Student: The target is an HPt domain-containing protein from Desulfovibrio: MEYLDYRATLKRLMNDVEFVGELYTTFLDTYDTRINHILELMDACAYDALWKEAHGLKGASGTINAARLQACALELEEAARAQDAEALRLLRPRFAEVCHETAAHIRQWLVTHGDADAQINGD

The starting minibinder is: EEFDAEELLRLAEEAGGDEDEEEREEERFILNIFEMLAERFLRRRRAEVSEAHFEKQQRKLEALAKRYGNPGALKVLQKAFEKAKKKGKQ

Modelled complex:
Amino acid sequence: MEYLDYRATLKRLMNDVEFVGELYTTFLDTYDTRINHILELMDACAYDALWKEAHGLKGASGTINAARLQACALELEEAARAQDAEALRLLRPRFAEVCHETAAHIRQWLVTHGDADAQINGD
Amino acid sequence: EEFDAEELLRLAEEAGGDEDEEEREEERFILNIFEMLAERFLRRRRAEVSEAHFEKQQRKLEALAKRYGNPGALKVLQKAFEKAKKKGKQ
Repeated sequence: MEYLDYRATLKRLMNDVEFVGELYTTFLDTYDTRINHILELMDACAYDALWKEAHGLKGASGTINAARLQACALELEEAARAQDAEALRLLRPRFAEVCHETAAHIRQWLVTHGDADAQINGD
Repeated sequence: EEFDAEELLRLAEEAGGDEDEEEREEERFILNIFEMLAERFLRRRRAEVSEAHFEKQQRKLEALAKRYGNPGALKVLQKAFEKAKKKGKQ
């Protein structure tokens, strides 16, 4: 299970590198705020808000084929619905790591294909 | 000698039901992407991006939605464009 299966995303989007770049940029646009909010909800054991935010992250992660983040979001949703504070505590360091690594892989992909912005700069 | 009924059921499902389900899933996948794009488009308008840049992004998103031929995606974008136009007027 990879952090980011960009090849699957490209295949589904007809190998449209520019569109995949737009999708990833859009996913990252609110990412840090979203993750920080989830971490705050985890620390506060705010179960109702937490499972709703985890559910949304699961959906967005699935849309971009970020399988590890999607799996973590599912675990988080399940722990929040069960009101399982110990599971949240144990999950927290792994969730933070997966969030960091997922974003790193997305940013690396954008750097490798980032001259798509230069192509868009057709003035 | 009898047919392998289990194999025939699998083939029937693949030929009819699974293909239609995959098309519906693909439509939903594309729609989800354009919902994300539309939300970002609206957020950028609230950040007071220049009118010329905003119009260029609008045309880009319309071209993408037309390429994939998803009627729901076009509707989502049109709603976002209308909201952004109202907010951008002075």

Tutor: All structures and binding changes here are predicted by a model, not measured.

Student: The first step combines E26K and F34V. What do the original residues touch?

Tutor: Binder E26 forms a salt bridge with target R12, and binder F34 rests against target F19. The pair is computed to be strongly unfavorable, and the model cannot place the variant reliably. Lysine probably repels R12 and valine offers F19 less surface, but their effects cannot be separated. The starting design remains the current lead.

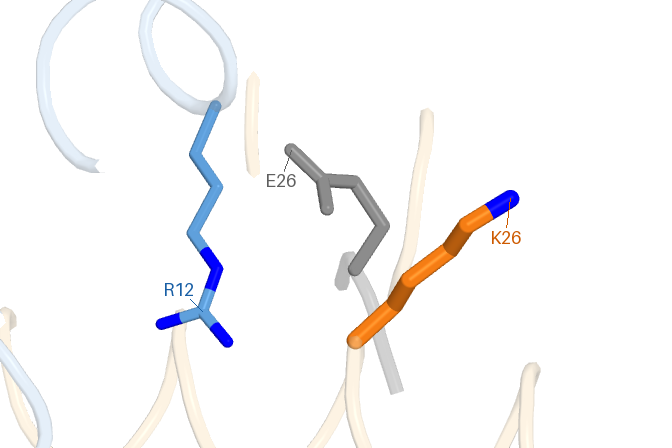
E26K near target R12, with the old side chain gray, the new one orange and target residues blue. In every panel, a dashed line is a polar contact in that particular model; a bond that most other predictions lack is treated as absent in the text.

Student: What about L37K with R40K?

Tutor: Binder L37 lies against target F19, E22 and T26, while R40 pairs with target E22 and D29 and touches T26. Together the edits are computed to be very unfavorable, leaving the binding mode uncertain. A charge beside the F19 ring may be costly, or lysine may not reproduce arginine's two salt bridges.

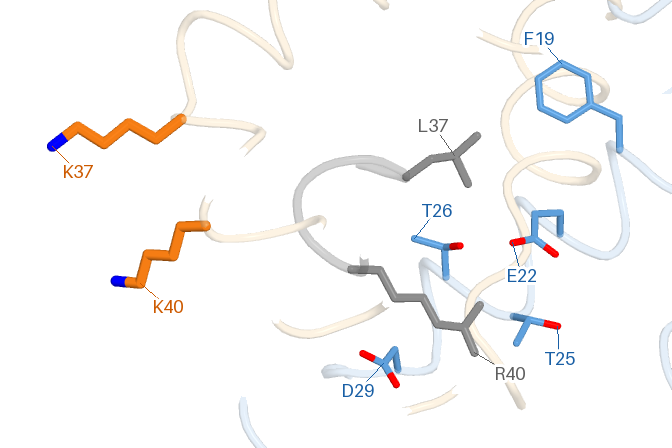
L37K and R40K overlaid on the earlier pose, with target F19, E22, T26 and D29.

Student: And I33A?

Tutor: Binder I33 sits among target L13, F19 and L23. Trimming it is computed to be unfavorable, with no dependable placement. Alanine likely leaves a gap in this hydrophobic patch.

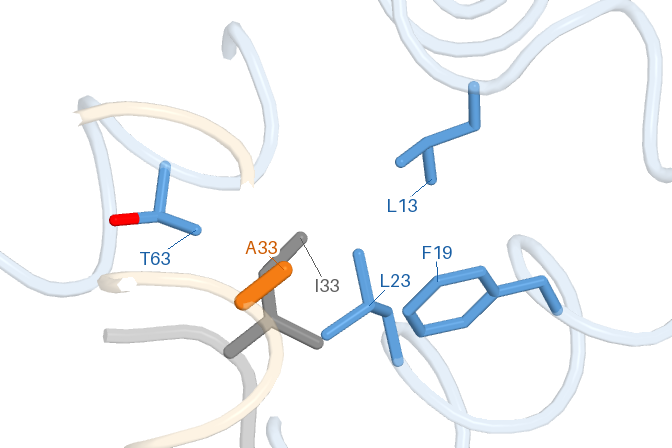
I33A with target L13, F19, L23 and T63.

Student: How does R40N with L64V fare?

Tutor: Binder R40 bridges target E22 and D29, and L64 touches target F19. This step is computed to be strongly favorable and becomes the current lead.

The binder shifts on the target. N40 keeps only the T26 contact, and V64 now meets L13. Binder N32 gains a hydrogen bond to target T63, K56 a salt bridge to target E18, and Q57 a contact with target F19. Meanwhile, binder I33 and F34 leave F19, and L37 leaves E22. The shorter side chains may permit a better overall fit, though neither edit can be credited alone.

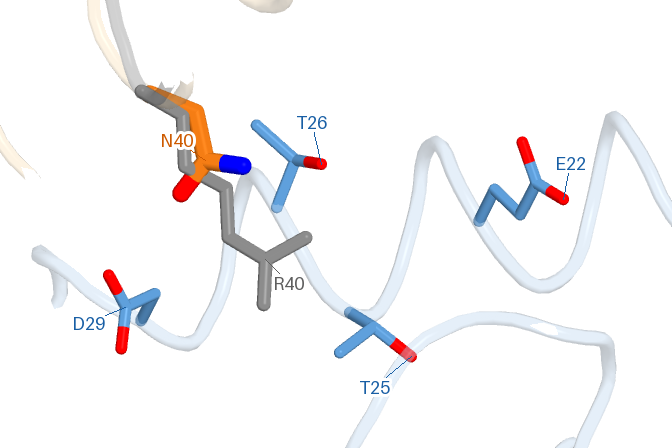
R40N with target E22, T25, T26 and D29.

Student: What does L9E do to that lead?

Tutor: Binder L9, in the first helix, has no lasting contact with the target. The edit is computed to be highly unfavorable. E9 makes none either, but the binder moves, losing the new N32, K56 and Q57 contacts. Binder I33 returns to target F19, L37 meets T26, and N40 hydrogen-bonds to D29. Perhaps leucine supports the binder's own fold, and a charge there disturbs it.

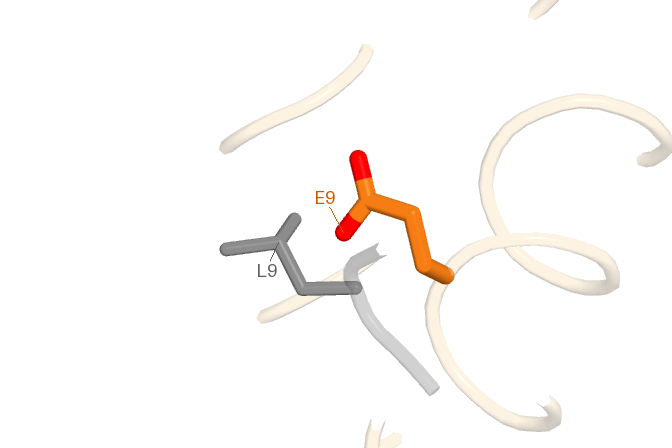
L9E, with no target residue near enough to be shown.

Student: What happens with H53R?

Tutor: Binder H53 only grazes target E22. Arginine here is computed to be very unfavorable, and the complex becomes uncertain. Its charge would seem to suit glutamate, so its length or shape may be the difficulty.

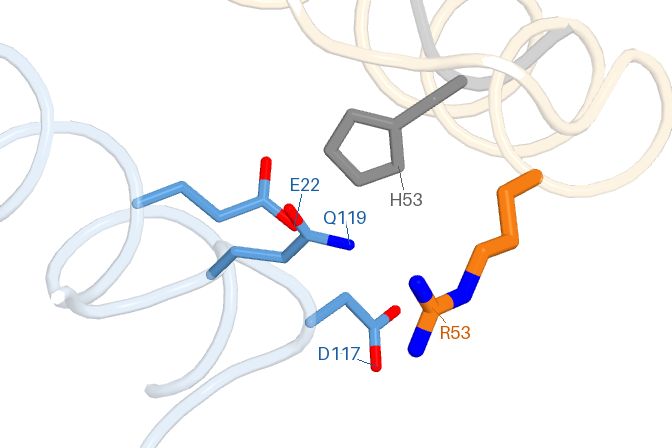
H53R superimposed on the earlier pose, with target E22, D117 and Q119.

Student: And R67K?

Tutor: Binder R67 leans on target M14. The swap is computed to be strongly unfavorable, with no trustworthy pose. Since the charge is preserved, arginine's broad, flat tip may be what suits the methionine.

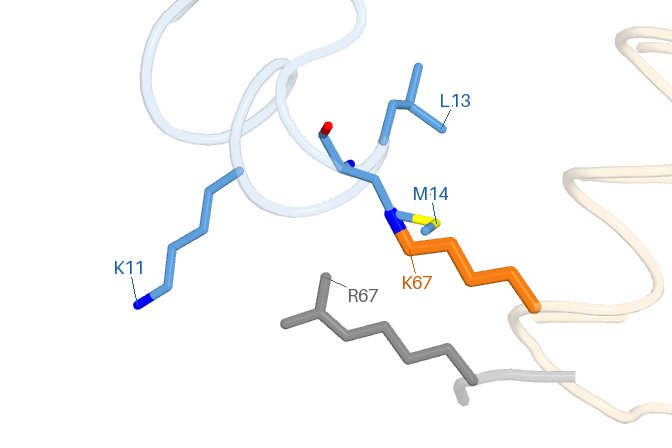
R67K overlaid on the earlier pose, with target K11, L13 and M14.

Student: How about K56Q?

Tutor: Binder K56 makes the salt bridge to target E18. Replacing it is computed to be unfavorable. Glutamine holds no stable target contact, which suggests that the charge pair contributes.

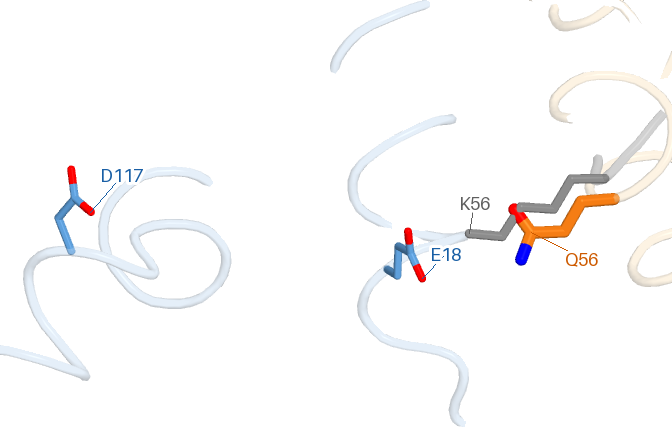
K56Q with target E18 and D117.

Student: Suppose I33A is combined with R67A?

Tutor: In the current lead, binder I33 touches target L23 and T63, and R67 touches target M14. The combination is computed to be highly unfavorable, and no reliable arrangement emerges. Both sites probably lose packing. That agrees with the earlier single edits at these positions, though it does not apportion the loss.

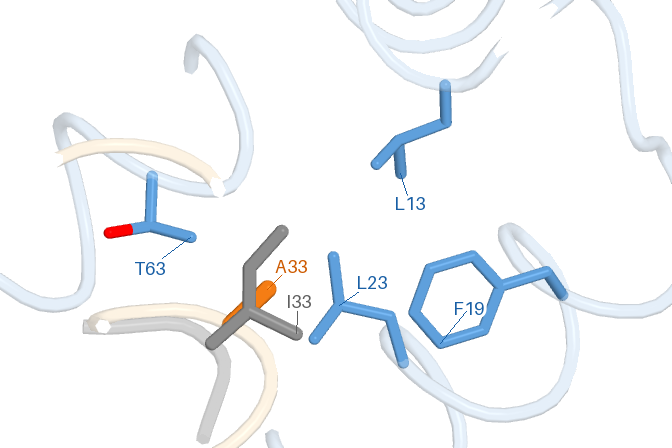
I33A among target L13, F19, L23 and T63.

Student: What comes of V64Y?

Tutor: Binder V64 contacts target L13. The edit is computed to be unfavorable. Tyrosine still reaches L13, and binder N40 gains a hydrogen bond to target D29, so the contacts give no clear cause. The ring may be too bulky for this site.

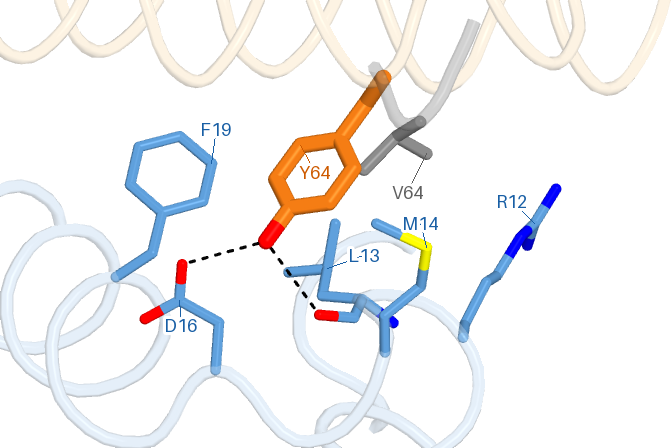
V64Y with target R12, L13, M14, D16 and F19.

Student: And Q57N?

Tutor: Binder Q57 rests on target F19 and hydrogen-bonds to target E22. Shortening it is computed to be favorable, so Q57N joins R40N and L64V in the current lead. Asparagine keeps both interactions and also packs against E22. The same amide on a shorter stem probably fits more snugly.

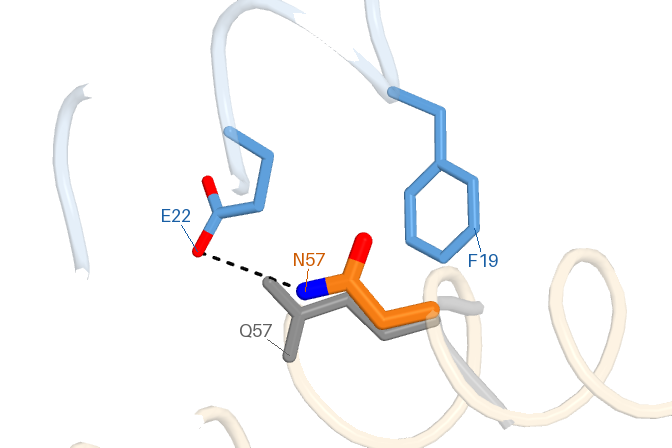
Q57N with target F19 and E22.

Student: What does E55R do?

Tutor: Binder E55 does not consistently touch the target. The charge reversal is computed to be unfavorable. R55 also stays clear, and binder M36 gains a contact with target T63, so the interface does not explain the loss.

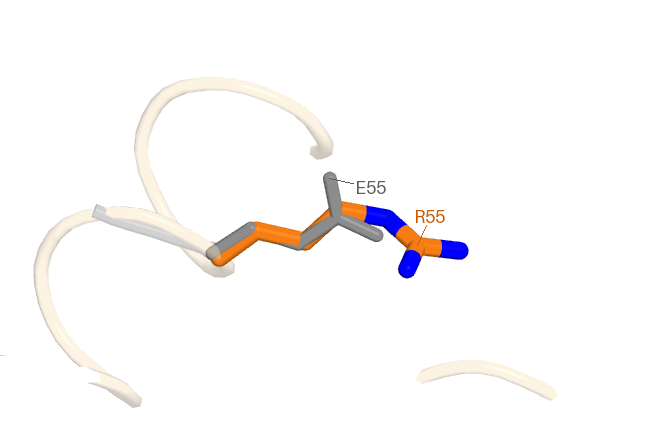
E55R, with no target residue within drawing range.

Student: How about A63I?

Tutor: Binder A63 just brushes target M14. This edit is computed to be roughly neutral and is not carried forward. Isoleucine does pack against M14, and binder M36 reaches target T63, but the extra contact apparently adds little.

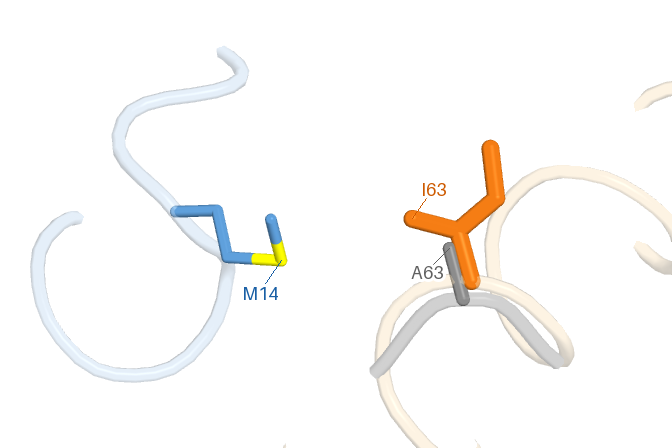
A63I beside target M14.

Student: What about H53R together with A63K?

Tutor: In this lead, binder H53 lies against target E22 and hydrogen-bonds to it, while A63 skims target M14. The step is computed to be strongly unfavorable. R53 forms a salt bridge with E22, K63 still hardly reaches M14, and binder N40 hydrogen-bonds to target D29. H53R alone fared poorly in the previous lead, making it the likelier cause, although A63K may contribute. A new salt bridge does not guarantee stronger predicted binding.

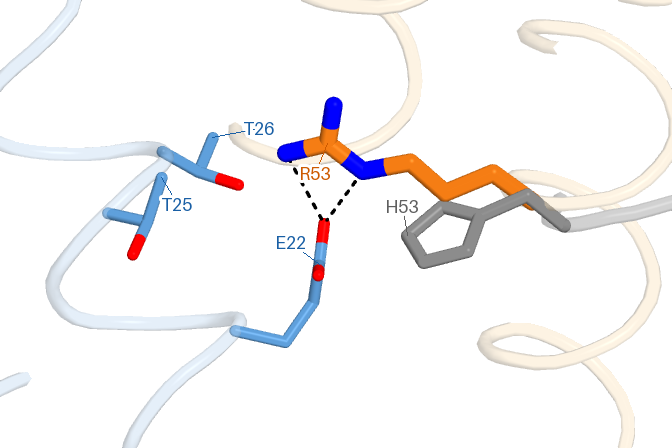
H53R with target E22, T25 and T26.

Student: And K60Y?

Tutor: Binder K60 forms salt bridges with target D16 and E18 and lies along D16 and F19. Tyrosine is computed to be very unfavorable, leaving the binder's position in doubt. Lysine likely does two jobs, its carbon chain covering F19 and its charge pairing with the acids, and tyrosine cannot supply that charge.

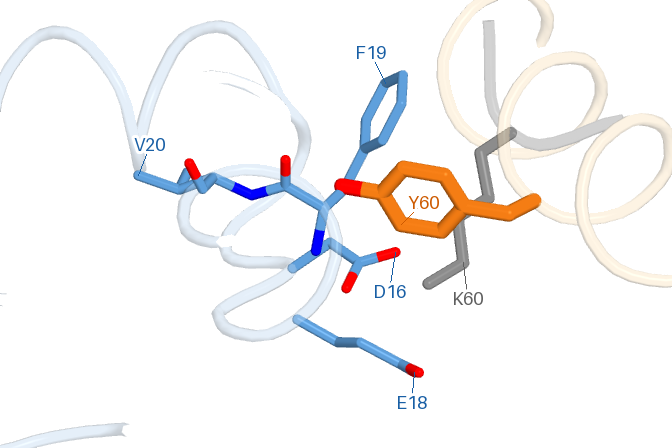
K60Y superimposed on the earlier pose, with target D16, E18, F19 and V20.

Student: What happens with F29K and I30L?

Tutor: Binder F29 nestles against target R12, L13 and T63, while I30 has no persistent target contact. The pair is computed to be unfavorable. L30 stays off the target, and K29 retains only R12, bringing two positive charges together. Repulsion and lost packing are plausible causes, though I30L is not tested separately.

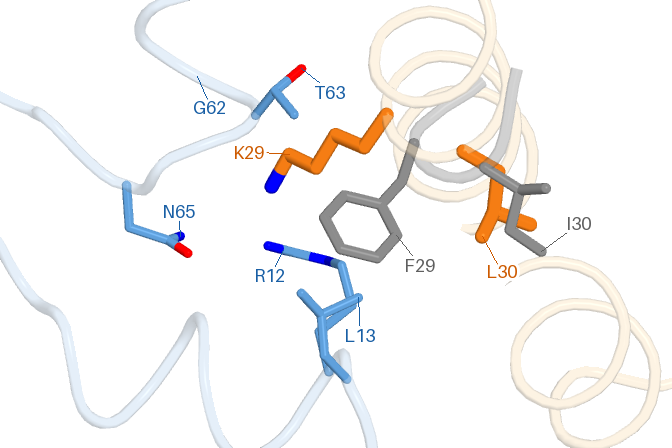
F29K and I30L with target R12, L13, G62, T63 and N65.

Student: Which design comes out best overall?

Tutor: The one carrying R40N, L64V and Q57N. It has a confidently modelled interface and is computed to be far more favorable than the start: EEFDAEELLRLAEEAGGDEDEEEREEERFILNIFEMLAENFLRRRRAEVSEAHFEKNQRKLEAVAKRYGNPGALKVLQKAFEKAKKKGKQ

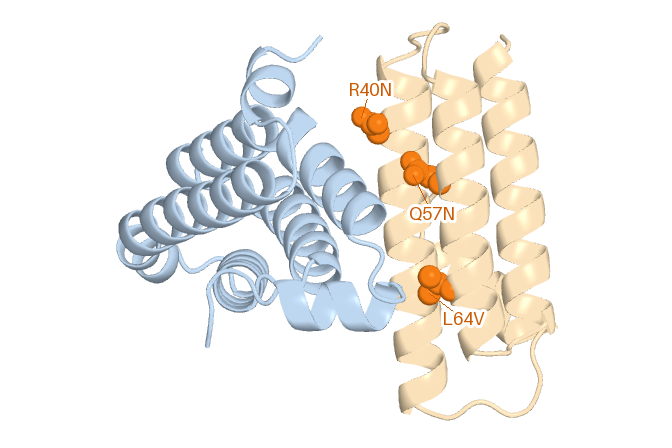
The final complex, with the target pale blue, the binder pale orange and side chains that differ from the start as orange spheres.

Student: So what does this target want from a binder?

Tutor: The predictions favor covering its hydrophobic patch with the binder's second and third helices. Binder F29 and I33 lie over target L13, L23 and T63, M36 meets target F27, L37 and L61 meet target F19, and V64 meets target L13.

Around that patch, they favor complementary charges: binder K56 and K60 at target E18 and D16, binder R43 and R44 at target D29, and binder E26 at target R12. Arginine is preferred at binder position 67, against target M14. Compact polar side chains suit the remaining sites, with binder H53 and N57 at target E22, N40 at target T26, and N32 at target T63. Several of these assignments rest only on modelled contacts or paired edits.

The predictions argue against positive charge facing target R12, shrinking binder I33, neutralizing K56 or K60, and placing arginine at 53 or tyrosine at 64. They also favor keeping binder L9 and E55, even though neither steadily touches the target.